Side-chain changes in a nanobody against a bacterial toxin

The target is a bacterial type II toxin-antitoxin system mRNA interferase toxin of the RelE/StbE family.

Target sequence: MYKVVTSSRFKKDYKLCQKRRLPIEQLDQVIVRLARGENLEEKFKNHTLTGKYKGYEECHIQPDCLFVYEYRKDELFLYRTGTHSDLFN

Starting nanobody binder, numbered sequentially like the target: EVQLVESGGRLVRTGGSLRLSCAASGRTFIIKAVGWFRQAPGKEREVVAAIILKQNFPWHADFVKGRFTISRDNAKNTVYLQMNSLKPEDTAVYYCAASKTIFINEDLMDYWGQGTQVTVSS

In silico complex, binder last:
Amino acid sequence: MYKVVTSSRFKKDYKLCQKRRLPIEQLDQVIVRLARGENLEEKFKNHTLTGKYKGYEECHIQPDCLFVYEYRKDELFLYRTGTHSDLFN
Amino acid sequence: EVQLVESGGRLVRTGGSLRLSCAASGRTFIIKAVGWFRQAPGKEREVVAAIILKQNFPWHADFVKGRFTISRDNAKNTVYLQMNSLKPEDTAVYYCAASKTIFINEDLMDYWGQGTQVTVSS
Repeated sequence: MYKVVTSSRFKKDYKLCQKRRLPIEQLDQVIVRLARGENLEEKFKNHTLTGKYKGYEECHIQPDCLFVYEYRKDELFLYRTGTHSDLFN
Repeated sequence: EVQLVESGGRLVRTGGSLRLSCAASGRTFIIKAVGWFRQAPGKEREVVAAIILKQNFPWHADFVKGRFTISRDNAKNTVYLQMNSLKPEDTAVYYCAASKTIFINEDLMDYWGQGTQVTVSS
């Protein structure tokens, strides 16, 4: 079981996703599953990132709804969320 | 526009039990997570336990695992902290806090109660 934590940056990303009607309820559900230590299904295409976010994990809530996270000691740290353009451009 | 009121804090002996309540009122439907925090004199406030309401996902800090249990009564808009095997070091003001997100970082909580004193005597 992991404590779900993040920075103010992710909170801003999250609120922007709410305004843009991205799938926030599905995002919440996936975050909680990760906080329980569950493995995600292959459709989420979970993988380790390189480049700008080297060392973080990426999860595809939908094809163009991503979030970036990492496990820390006793924490699930949420780094960024949004579209591919939001995160990489 | 959400108000939180803690109750149940009192003096108890070491090894005793206590249940704290956090009653929410106002626009409670916007709340996604509730956390219990505590602050002892001269120490920084620290998170004790939290619950993500919709997913019914509780989390407890290591220093209280096995002793404290967070739970909720959705019908009453109330979150509880059951505190067992109390120790003098559990003495603190206990605060309830709520977030419009599932995040439980102290600096990201949107609403705070005024606190309830718990004192554990030797």

Every structure and outcome here is a computed prediction about the interface, not a measurement.

Problem 1. Would you expect T to Y at position 101, F to L at 103 and D to S at 110, all in CDR3, to help this binder engage the target?

Solution. No, they are predicted to hinder engagement. Y101 adds target K15 and Q18, but L103 loses target L78, and binder K32 loses its hydrogen bond to target Y14. Position 110 has no lasting contact either way. No single change can be blamed, and the start remains the running best.

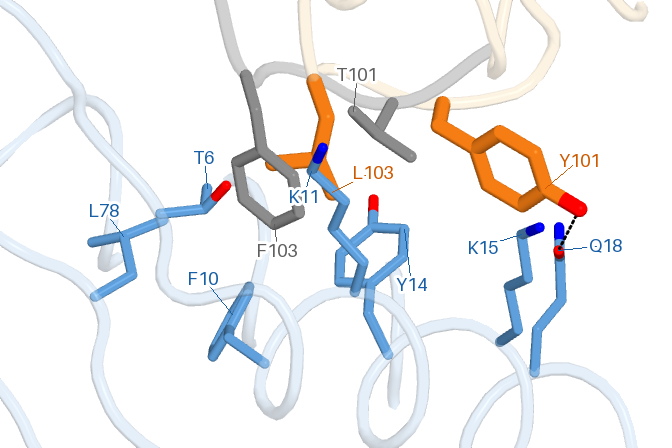
F to L at 103 and T to Y at 101 near target Y14, Q18 and L78, with old side chains gray, new ones orange and target residues blue. Each close-up shows one of several predicted models, with close polar atoms joined by dashes; the text counts only contacts that most of the models share.

Problem 2. Tighter or looser binding after I to M at position 52, W to V at 59 and I to L at 102?

Solution. Far looser, as modelled. The original residues rest against target V32 (from 52), K3 (from 59), and D28 and I31 (from 102). The variant cannot be placed reliably, so contacts cannot explain the loss.

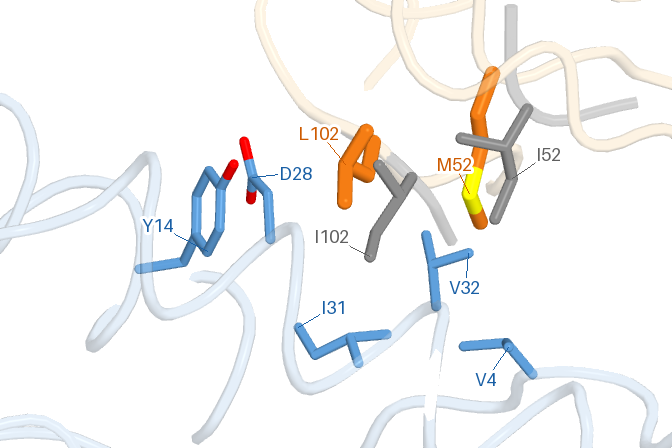
I to L at 102 and I to M at 52, with target D28, I31 and V32.

Problem 3. Is binding diminished in the variant with only I to Y at position 52?

Solution. Yes, predicted binding is diminished. Both side chains meet target V32 from CDR2, and binder Q55 even gains target Q29. The contacts leave the decline unexplained.

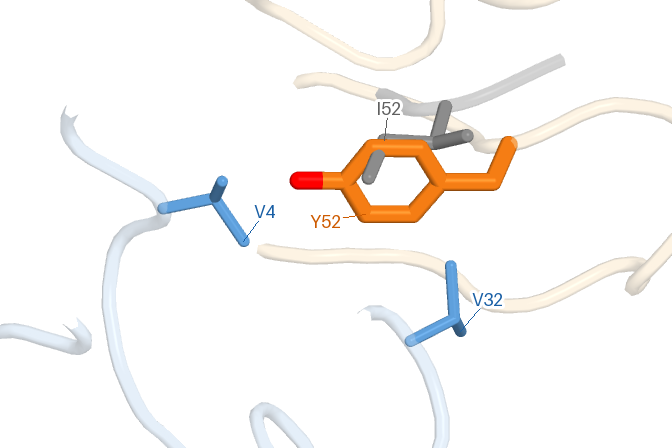
I to Y at 52, with target V4 and V32.

Problem 4. Should F to D at position 57, W to V at 59 and L to I at 108 help engagement?

Solution. No, they are expected to hinder it greatly. F57 covers target M1, V32, A35 and R36, whereas D57 only grazes V32 and R36. V59 loses target K3, and binder Q55 loses its backbone hydrogen bond to target R36, although I108 adds target K15. Losing two aromatic surfaces plausibly outweighs that gain.

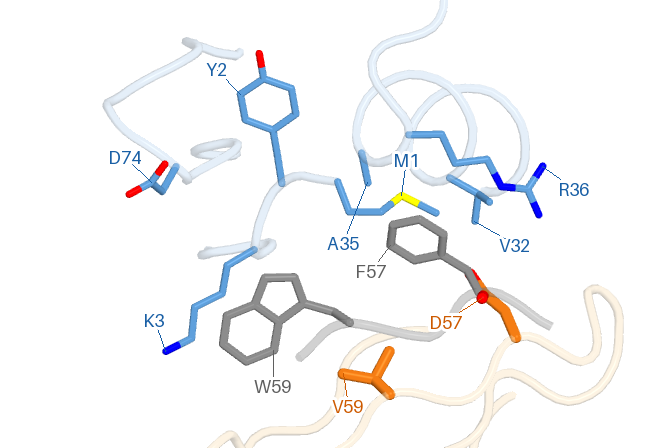
F to D at 57 and W to V at 59, with target M1, K3, V32 and R36.

Problem 5. Tighter or looser binding after I to Y at position 104?

Solution. Tighter, by prediction, and this variant becomes the running best. In CDR3, I104 has no stable partner. Tyrosine lies against target strand residues K3 and V4 and hydrogen-bonds to the V4 backbone, suggesting that a large aromatic spans a gap isoleucine cannot.

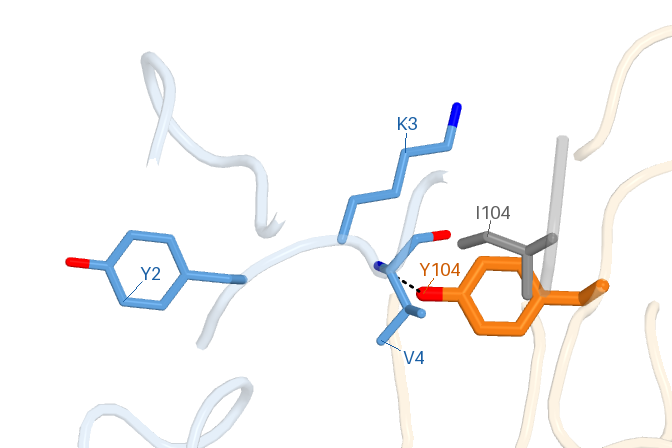
I to Y at 104, with target K3 and V4.

Problem 6. Is binding diminished by Q to E at position 55?

Solution. No, it is predicted to be about the same. This CDR2 residue keeps its contact with target V32 and its backbone hydrogen bond to R36, and the added charge forms no salt bridge. Q55 stays.

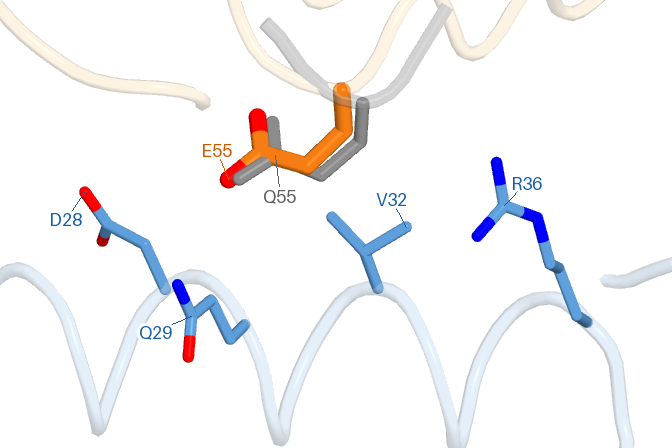
Q to E at 55, with target V32 and R36.

Problem 7. Would you expect W to D at position 59, T to Y at 101 and I to N at 102 to help?

Solution. No, predicted engagement is far poorer. The original residues touch target K3, Y14, D28 and I31, but the variant has no dependable placement. Making two hydrophobic side chains polar may contribute.

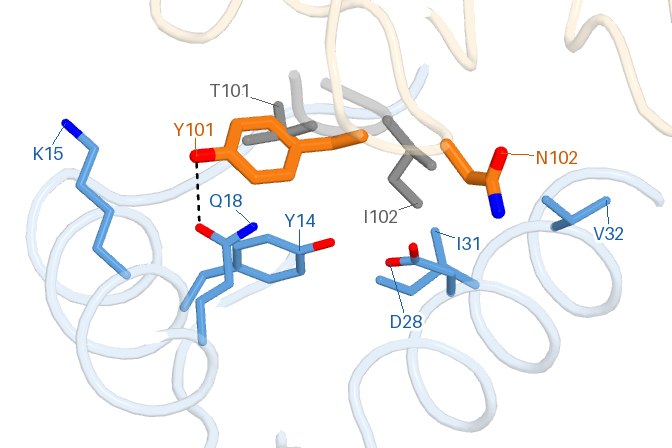
I to N at 102 and T to Y at 101, with target Y14, D28 and I31.

Problem 8. Tighter or looser after N to H at position 56?

Solution. Neither, really, in the prediction. Both residues merely brush target R36 from CDR2, so little seems to depend on them. N56 stays.

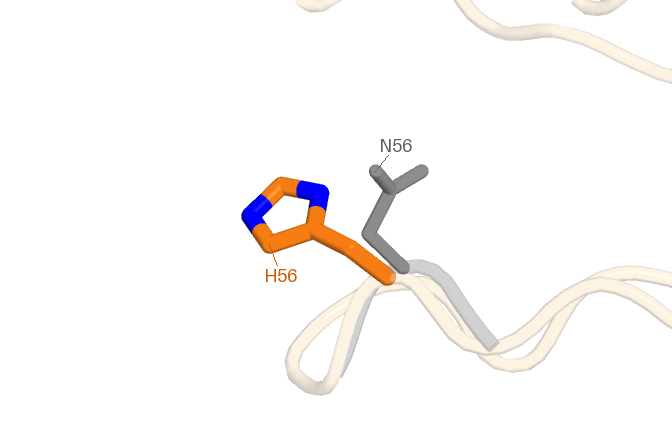
N to H at 56, with no target residue near enough to draw.

Problem 9. Is binding diminished by Q to L at position 55?

Solution. Yes, computed binding is diminished. Leucine keeps glutamine's contacts and adds target D28 and Q29, while binder I52 loses target V32. Disturbing that neighbor may cost more than the added contacts bring.

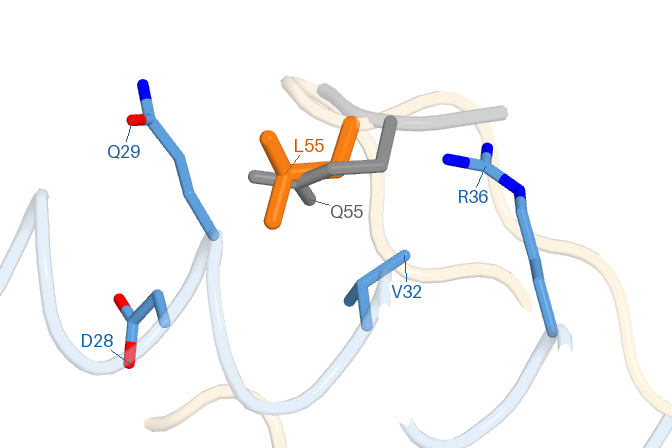
Q to L at 55, with target D28, Q29 and V32.

Problem 10. Should Y to W at position 104, N to E at 105 and L to Y at 108 help engagement?

Solution. Yes, they are predicted to help, and all three enter the running best. W104 keeps target K3 and V4 but loses the hydrogen bond. Where N105 only skims the target, E105 meets V5 and hydrogen-bonds to both the backbone and side chain of T6. Y108 keeps target K11 and also bonds to T6, while binder D107 gains a backbone hydrogen bond to K11. This polar network may explain the gain, though no change is isolated.

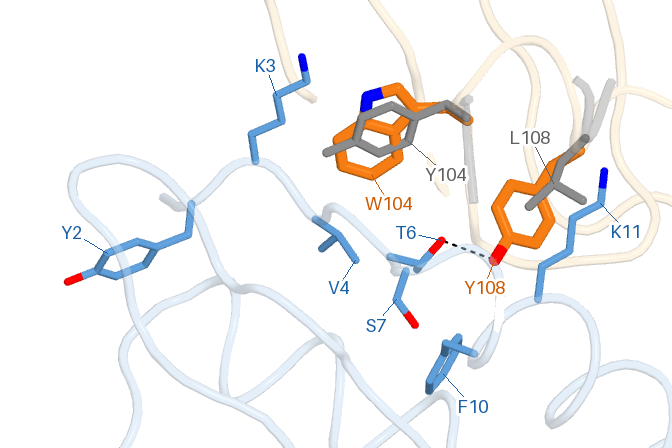
Y to W at 104 and L to Y at 108, with target K3, V4, T6 and K11.

Problem 11. Tighter or looser after Q to Y at position 55?

Solution. Neither, as modelled. Tyrosine retains target V32 and R36, leans on helix residue Q29 and hydrogen-bonds to its backbone, with no evident benefit. Q55 stays.

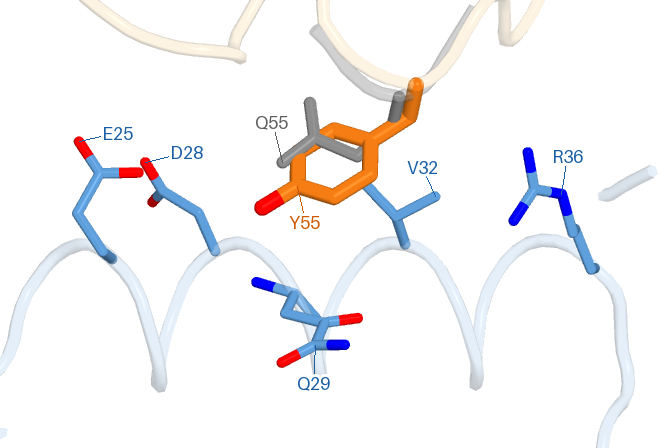
Q to Y at 55, with target Q29, V32 and R36.

Problem 12. Is binding diminished by Y to W at position 108?

Solution. No; predicted binding is enhanced, and W108 joins the running best. Tryptophan preserves the hydrogen bond to target T6 and the packing against T6 and K11, and also reaches Y14. Its broader ring probably covers more of that helix while still offering a hydrogen-bond donor.

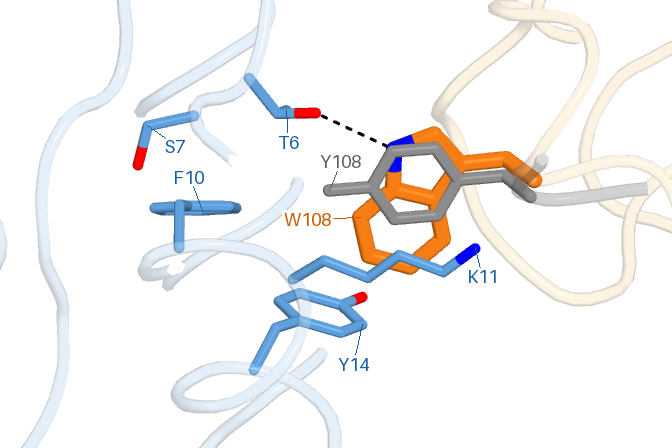
Y to W at 108, with target T6, K11 and Y14.

Problem 13. Would you expect K to L at position 32, in CDR1, to help?

Solution. No, modelled engagement seems unaffected. Leucine gives up the salt bridge to target D28 and finds no regular partner, so that charge pair appears dispensable. K32 stays.

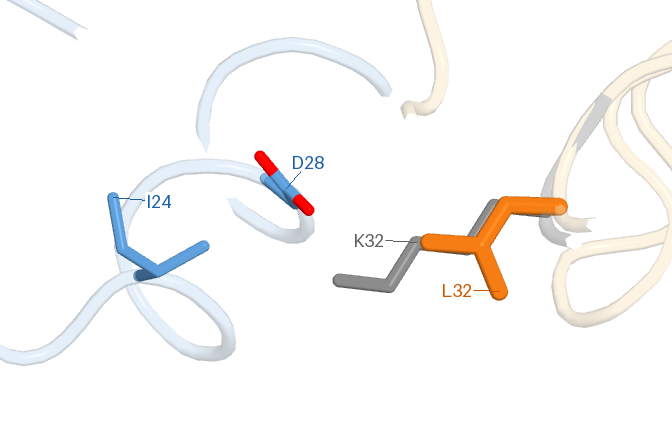
K to L at 32, with target I24 and D28.

Problem 14. Tighter or looser after Q to W at position 55?

Solution. Neither, by prediction, so Q55 stays. Tryptophan adds target D28 and Q29 just as leucine does, so those contacts alone cannot explain leucine's poorer result.

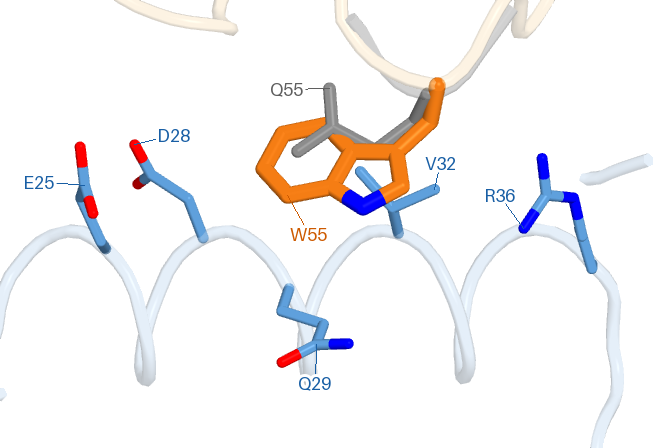
Q to W at 55, with target D28, Q29 and V32.

Problem 15. Is binding diminished by W to M at position 59, in CDR2?

Solution. No, it is predicted to be essentially unchanged. Methionine keeps target K3 and adds V4. Binder D62 gains a salt bridge to K3, and binder W104 trades packing against V4 for a hydrogen bond to its backbone. These shifts may balance out. W59 stays.

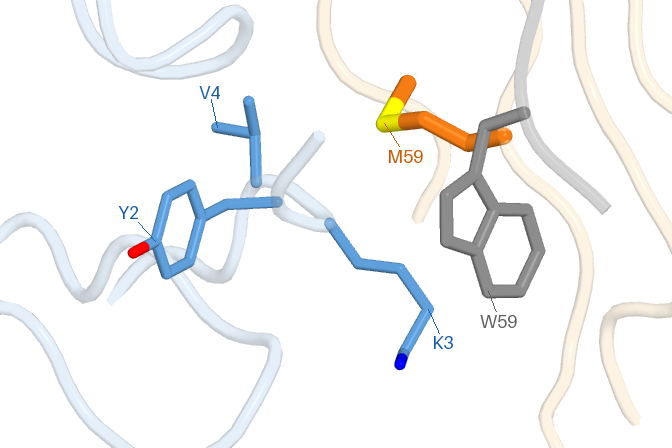
W to M at 59, with target K3 and V4.

Problem 16. Should changing W back to Y at position 104 help?

Solution. No, computed engagement seems unaffected, and W104 stays. Both rings contact target K3 and V4, and tyrosine restores the bond to the V4 backbone. This suggests that the gain in Problem 10 comes mainly from position 105, 108 or both.

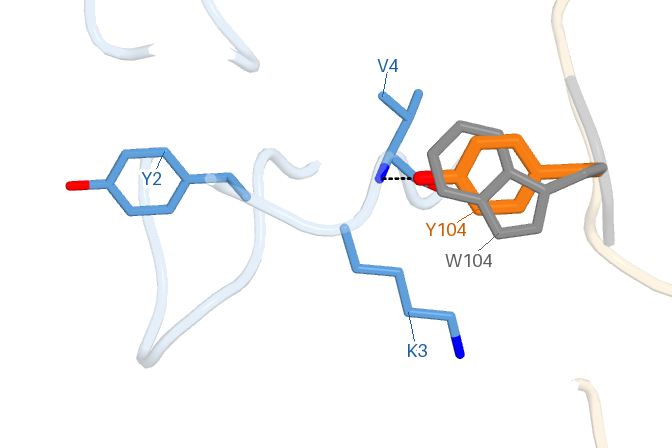
W to Y at 104, with target K3 and V4.

Problem 17. Tighter or looser after F to M at position 103?

Solution. Neither, really, as predicted. Methionine loses target V4 and I31 but holds T6, F10, Y14 and L78, while binder W108 gains F10. A long, flexible hydrophobic chain apparently can stand in for the ring. F103 stays.

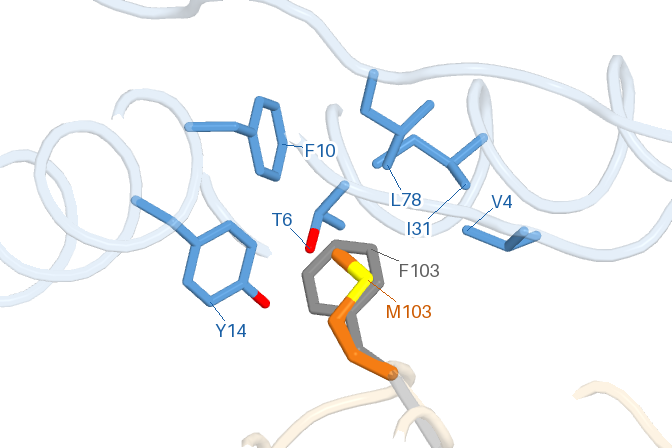
F to M at 103, with target F10, Y14, I31 and L78.

The overall best is the variant from Problem 12, predicted to bind far better than the start. It carries I to W at position 104, N to E at 105 and L to W at 108.

Final sequence: EVQLVESGGRLVRTGGSLRLSCAASGRTFIIKAVGWFRQAPGKEREVVAAIILKQNFPWHADFVKGRFTISRDNAKNTVYLQMNSLKPEDTAVYYCAASKTIFWEEDWMDYWGQGTQVTVSS

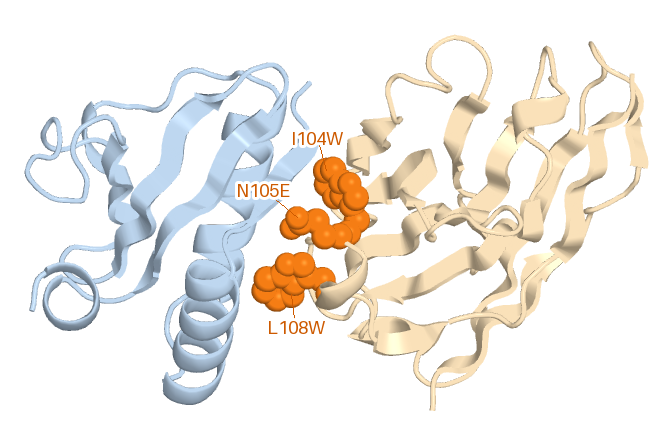
The final complex, with the target pale blue, the binder pale orange and side chains that differ from the start as orange spheres.

The predictions favor a CDR3 that covers the target's first strand and the following helix. That means W or Y at 104 against target K3 and V4, and W at 108 across target T6, K11 and Y14. E at 105 hydrogen-bonds to target T6, though it is never tested alone. F or M at 103 suits the hydrophobic patch around target F10 and L78.

They also favor keeping binder F57 and I102 against the target helix running through I31 and V32, although the evidence comes from combined changes. Position 59 accepts W or M, 55 accepts Q, E, Y or W, and the changes tried at 32 and 56 matter little. They disfavor Y at 52, L at 55, and replacing several hydrophobic contact residues together, even when some of the replacements look conservative.